# Mutating a minibinder against a YdeI/OmpD-associated family protein

Our target is a bacterial YdeI/OmpD-associated family protein.

Target sequence: MAPTSPRRKRPRYPMPTFIEDALVETKLMAVYKSRPPYQQNDFTGWIARAKREDTRQSRLTQMLNELERGDTYMKMAWRRKSQ

Starting binder: RVEEIVDILEENYNLEELREIAYYMAGYAYGDMDPDEVKEMLESHDLNDRENLRSFFKRILTIYLGEDQ

Backbone model:
């Protein structure tokens, strides 16, 4: 089977209310929206897919910390383009 | 297992080869991105560093093979 499907459409994950509330409360919504689209979708989907509440909160906390740092994504080094 | 696959990749390919593999795998995992977007993503993660590259492979394989719980 050919591995070259031209485009694999990733699911769009609508933002759950608890994530939206956290971003508003921490004033990080603008920072979140400034991230590349793949990161926004990955964060939301990753947090929402947690089956345990403690895992979900841990993932949420991690996203918020990474947004505050500005130089990481999913514990990976990440650098925004120089301005 | 994702870690075992990454270990095998690191055992069989040098850093330059691994970055090339990462480009193709990322394009496969993020199929809604065009080649220029994939290239920019790889550049933003500083994949000249082996630890960064390893972490990136683990992320890409997790996406491709299934989702973490």
């Amino acid at each position: 089977m050919a591995p070259t499907s031209p485009r694999r459409k990733r699911p769009r994950y609508p933002m759950p209310t608890f994530i939206e509330d956290a971003l508003v409360e921490t004033k990080l919504m603008a920072v979140y929206k400034s991230r590349p689209p793949y990161q926004q979708n990955d964060f939301t989907g990753w947090i929402a897919r947690a089956k345990r509440e403690d895992t979900r909160q841990s993932r949420l906390t991690q996203m918020l910390n990474e947004l505050e740092r500005g130089d990481t994504y999913m514990k990976m080094a990440w650098r925004r383009k120089s301005q | 297992r994702v870690e075992e696959i990454v270990d095998i990749l690191e055992e069989n390919y040098n850093l330059e080869e691994l970055r090339e593999i990462a480009y193709y795998m990322a394009g496969y995992a993020y199929g809604d991105m065009d080649p220029d977007e994939v290239k920019e993503m790889l550049e933003s993660h500083d994949l000249n560093d082996r630890e960064n590259l390893r972490s990136f492979f683990k992320r890409i394989l997790t996406i491709y093979l299934g989702e973490d719980q």

Every structure and binding change here is a computer prediction rather than a measurement.

Trial 1. We begin with Y28D+S44M+H45N, and predicted affinity decreases. In the starting binder's third helix, S44 hydrogen bonds to target W78, while H45 lies against target Y73, M76 and W78 and hydrogen bonds to Y38 and the A77 backbone. Y28, in helix 2, has no lasting contact. The variant has no reliable placement, so we can only suspect that the loss of the histidine ring matters. The starting binder remains the parent sequence.

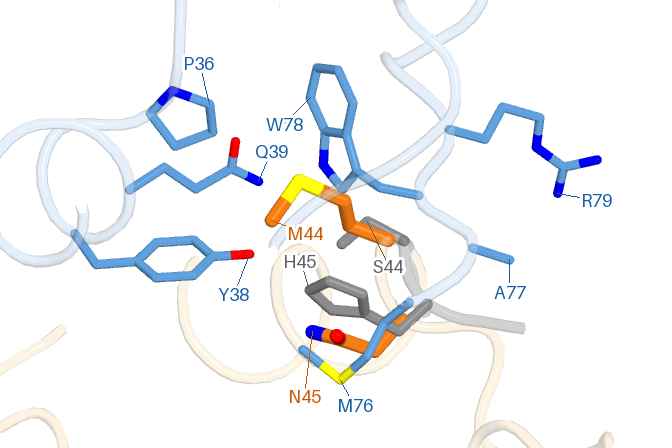
H45N and S44M laid onto the parent's pose near target Y38, M76 and W78, with old side chains gray, new ones orange and target residues blue. Each close-up shows one of several predicted models, with close polar atoms joined by dashes; the text goes by what most predictions agree on, which may be fewer bonds.

Trial 2. With S44G+R59F+I63K, predicted affinity increases. In helix 4, F59 gives up the arginine's salt bridge to target D42 but rests against Y73, M74 and M76, an aromatic and sulfur-rich patch that suits a nonpolar ring. K63, one turn along, takes over the salt bridge. G44 loses the hydrogen bond to target W78 but keeps its backbone pairing with R79. Dividing packing and charge between two residues plausibly helps, and all three mutations enter the parent sequence.

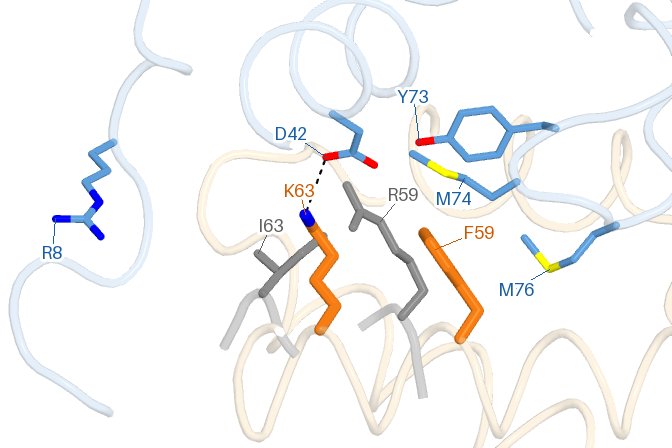
R59F and I63K beside target D42, Y73, M74 and M76.

Trial 3. E40A+E43K+G44L, all in helix 3, scores below the parent sequence. A40 loses a faint contact with target K81, and K43 brings a positive charge near target R79. L44 keeps the backbone pairing and reaches target P36, but binder H45 comes away from M76. Added bulk may be nudging the histidine, or the charge changes may be unwelcome beside this basic loop.

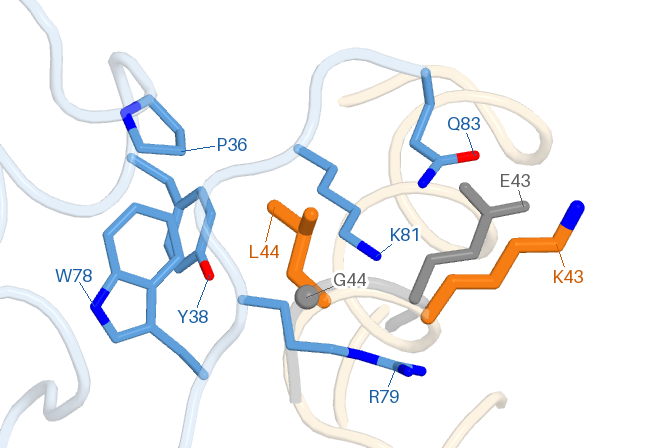
G44L and E43K near target P36, W78, R79 and K81.

Trial 4. For D32W+N52E+F59Y, predicted affinity decreases sharply. The parent's loop residue D32 lies along target K9 and R10, forming a salt bridge with the latter that tryptophan cannot make. In helix 4, N52 only grazes target A77, and tyrosine at 59 would bring a hydroxyl to the methionine patch. No dependable complex emerges to tell these effects apart.

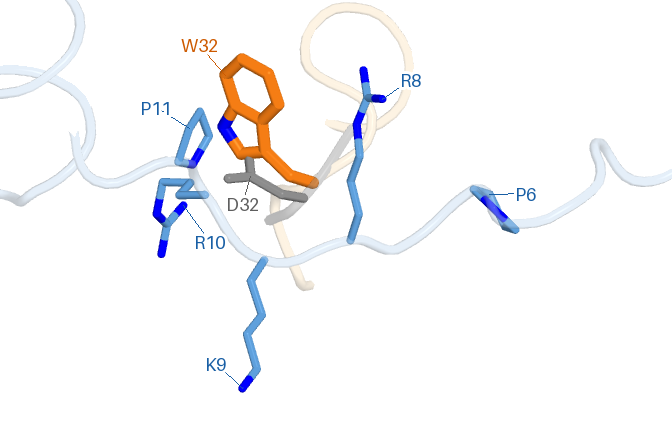
D32W laid onto the parent's pose beside target R8, K9 and R10.

Trial 5. E43R+G44W+F56M is strongly disfavored by the calculation. The way it docks is uncertain, so we reason from the parent. Tryptophan is a lot to fit where G44 pairs backbones with target R79, and R43 adds positive charge nearby. In helix 4, flexible methionine replaces the F56 ring that lies on target M76.

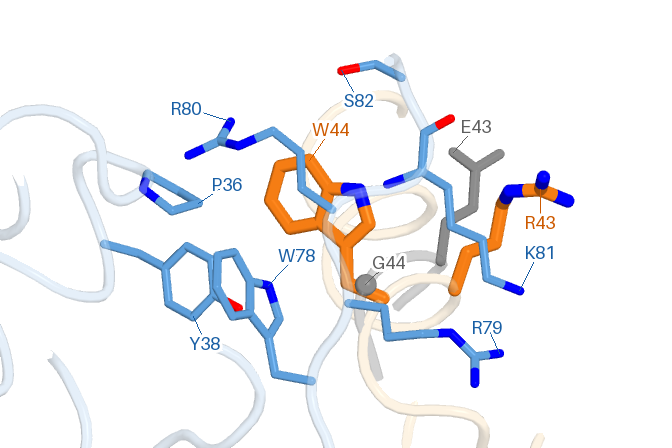
G44W and E43R near target W78, R79 and K81.

Trial 6. Next comes Y30K+E43Y+D46W, which scores far below the parent sequence. Neither E43 nor D46, in the loop after helix 3, has a persistent target contact. Loop residue Y30, however, leans on target Y38 and D42 and hydrogen bonds to the aspartate. Losing that ring is a plausible cause, though the model offers no trustworthy arrangement to check.

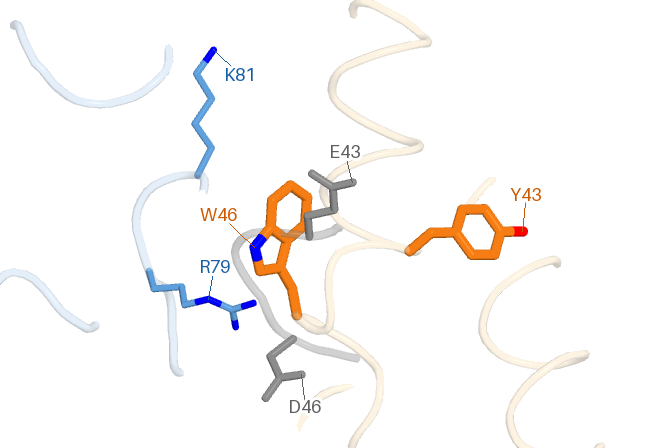
D46W and E43Y laid onto the parent's pose near target R79 and K81.

Trial 7. Predicted affinity decreases with D32E+M41A+F59L. E32, one carbon longer than aspartate, loses the interactions with target R10 and only brushes K9. A41 in helix 3 still meets target Y38, and L59 still meets Y73, M74 and M76. But the binder shifts: its L42 reaches target Y38, and its Y30 switches hydrogen bond partners from D42 to Y73. The smaller side chains may let the interface settle into a poorer fit.

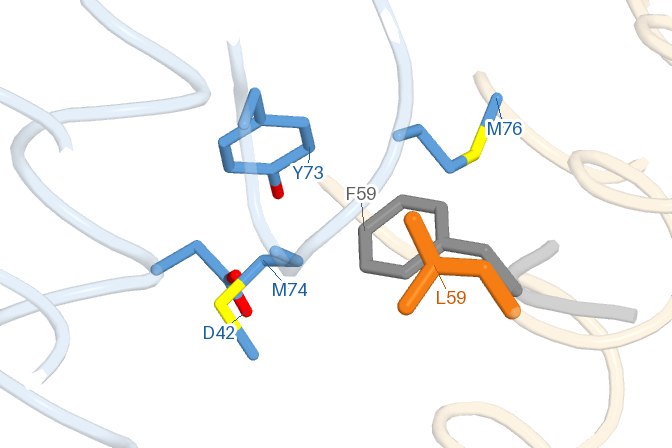
F59L with target D42, Y73, M74 and M76.

Trial 8. The calculation disfavors H45N+F59L+K63R. N45 preserves the hydrogen bond to target Y38 but loses the histidine's other contacts, suggesting that a polar group alone cannot replace the ring. R63 keeps the D42 salt bridge and reaches target W46, but approaches the like-charged R49. L59 holds its patch, and binder S55 settles against M76. As in the previous leucine variant, Y30 trades target D42 for Y73.

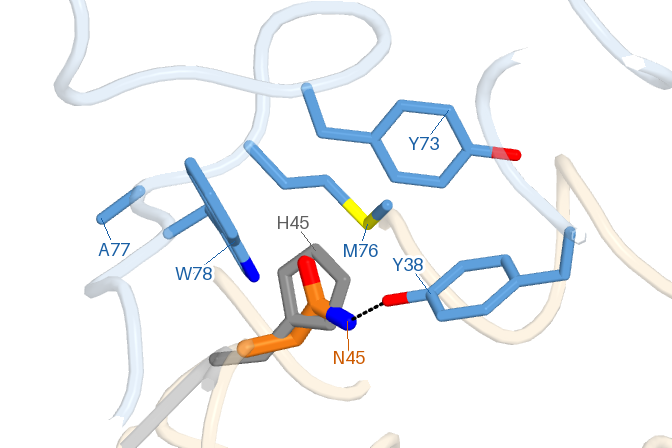
H45N among target Y38, Y73, M76 and W78.

Trial 9. Y30L+D34H+E37Y brings a large decrease in predicted affinity. Leucine has neither the ring nor the hydroxyl that Y30 presents to target Y38 and D42. The other mutations remove acids with little direct role: loop residue D34 skims target R7, and E37 in helix 3 has no regular partner. The complex is poorly defined, but suspicion again falls on position 30.

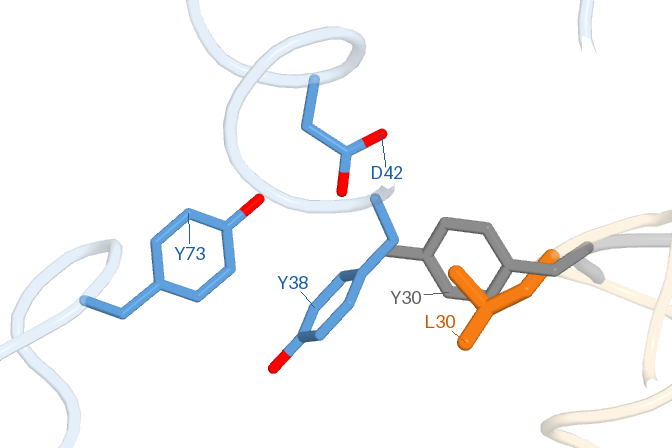
Y30L laid onto the parent's pose beside target Y38, D42 and Y73.

Trial 10. M33W+M41L+H45Q scores well below the parent sequence, with no convincing docked structure. All three original residues touch target Y38. Methionines can bend around an aromatic ring, which bulky tryptophan in the loop and branched leucine in helix 3 may do less well. Glutamine can hydrogen bond but lacks the flat face of H45.

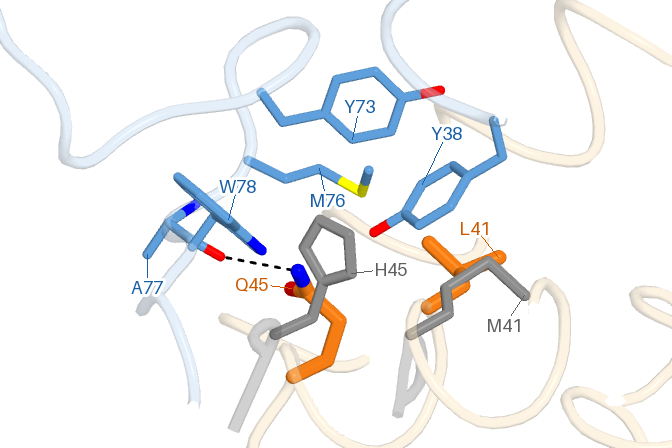
H45Q and M41L near target Y38, Y73, M76 and W78.

Trial 11. With F59L+E67R+Q69R, predicted affinity decreases steeply. In the parent's tail, E67 has no stable contact and Q69 lightly touches target W46 and R59. Two new arginines might be repelled by the target's R49 and R59, while binder position 59 again loses its ring. The placement is too uncertain to confirm either idea.

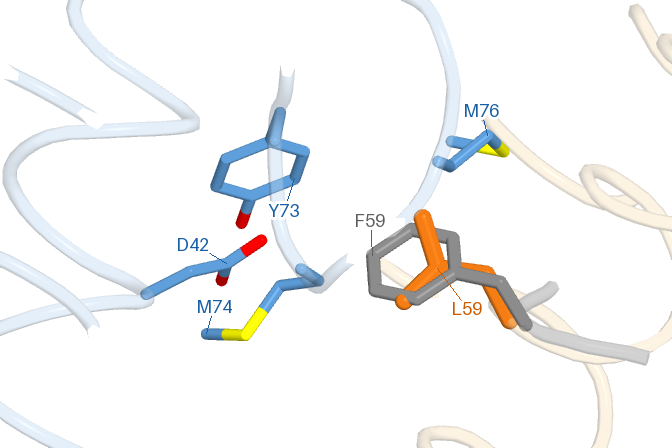
F59L near target Y73, M74 and M76.

Trial 12. E40D+E67I is favored by the calculation. Where E40 only grazes target K81, D40 forms a salt bridge, perhaps because the shorter side chain holds its charge in a better position. The tail residue I67, like the glutamate before it, makes no sustained contact. The salt bridge is the visible explanation, although neither mutation is tested alone. Both join the parent sequence.

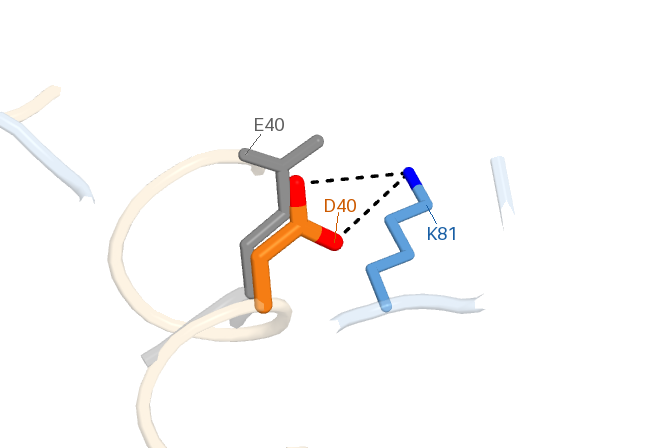
E40D beside target K81.

Trial 13. The calculation strongly disfavors M41F+H45Y+K63R, and finds no secure binding position. Two larger rings would sit one helical turn apart beside target Y38, and may crowd it. Tyrosine would also struggle to reproduce the hydrogen bonds of H45. Arginine at 63 may again come near target R49.

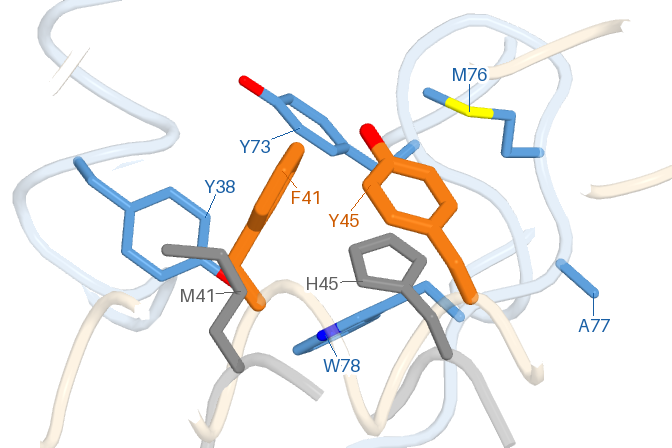
H45Y and M41F near target Y38, Y73, M76 and W78.

Trial 14. S55A+F57L+T62S, all in helix 4, scores above the parent sequence. A55 just touches target M76, as serine does, and positions 57 and 62 have no steady partners before or after. The one new contact is between the binder's tail residue D68 and target W46. Alanine generally favors helices, but the contacts at the mutated sites do not explain the gain. We carry all three forward.

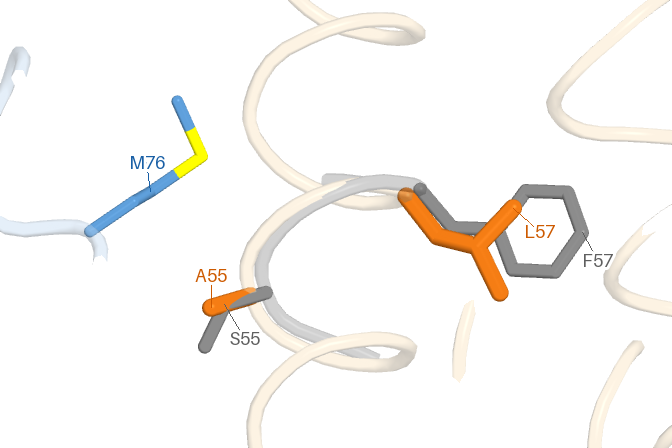
S55A and F57L, with target M76.

Trial 15. For M33L+M41I+D68Q, predicted affinity decreases. D68 lies against target W46 and forms salt bridges with target R49 and R59, whereas neutral glutamine only skims all three. L33 loosens the contact with target Y38, though I41 maintains its own. The lost charge pairs are a likely cost, possibly compounded by the looser packing.

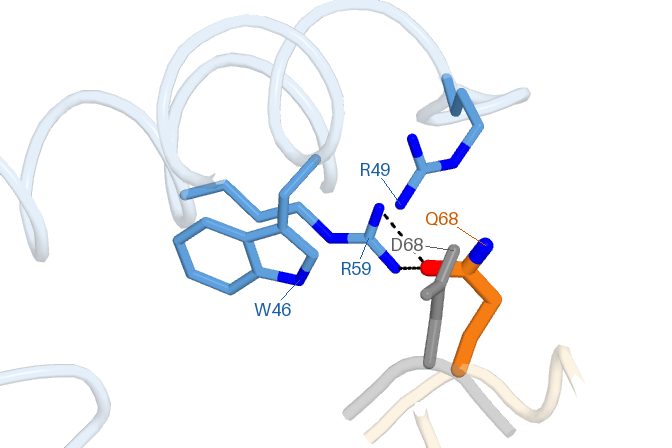
D68Q beside target W46, R49 and R59.

Trial 16. D32S+A55T+Q69R scores below the parent sequence. S32 loses the aspartate's contact with target R10, including its backbone hydrogen bond. T55 fits more closely against target M76, but that does not carry the variant. R69 only brushes target W46 and M74, and neighboring D68 comes off W46. Weaker contacts in both the loop and the tail could account for the decrease.

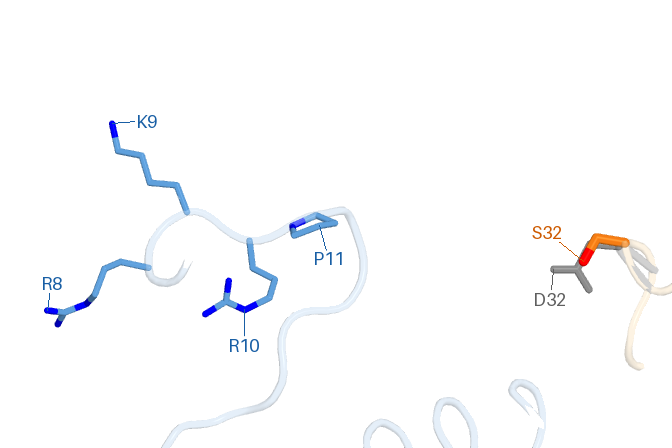
D32S near target R8, K9 and R10.

Trial 17. With Y28L+G31P+D46K, predicted affinity increases. K46 now lies against target R79. Both are positive, so the contact presumably uses the hydrocarbon parts of their side chains. L28 and P31 make no lasting target contact, though proline may stiffen the loop beside binder Y30. We cannot assign the gain to one mutation, and all three are kept.

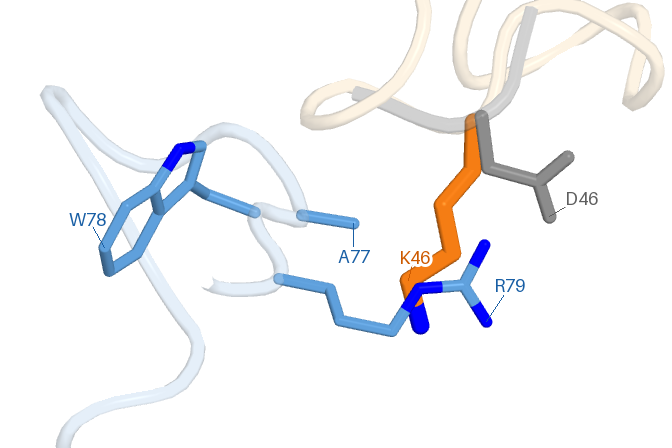
D46K beside target A77, W78 and R79.

That gives us the best design of the series. It scores far above the starting binder, and its interface is predicted with confidence.

Final binder: RVEEIVDILEENYNLEELREIAYYMAGLAYPDMDPDEVKDMLEGHKLNDRENLRAFLKFILSKYLGIDQ

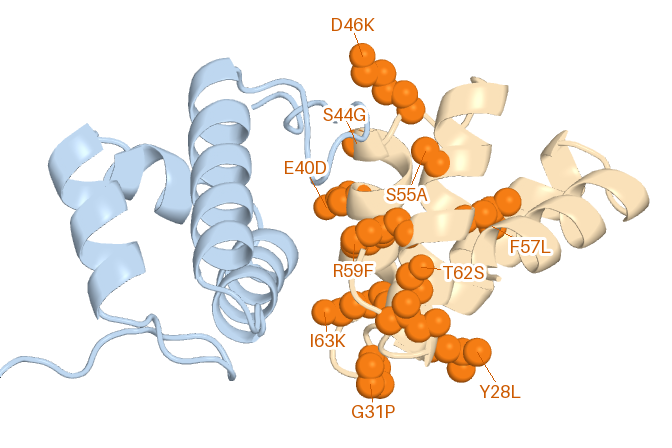
The final complex, with the target pale blue, the binder pale orange and side chains that differ from the start as orange spheres.

So what does this target want? Because the mutations come in groups, we are reading patterns across variants. At the center, the predictions favor binder H45, which combines a compact ring with hydrogen bonds to target Y38 and the A77 backbone. They favor Y30 against target Y38 and D42, and flexible methionines at 33 and 41 against Y38. Every variant replacing one of these four scores below its parent. Phenylalanine is preferred at 56, on target M76, and at 59, on Y73, M74 and M76.

Around that center, the predictions favor matched charges: binder D40 for target K81, K63 for target D42, and D68 for target R49 and R59. Position 44 does best as glycine, pairing backbones with target R79, and K46 can rest along the same arginine. D32 is not among the final design's main contacts, but every variant that replaces it is disfavored.

The calculations advise against bulk at 44, larger rings at 41 and 45, leucine at 59, and arginine at 63 or in the tail, near the target's own arginines.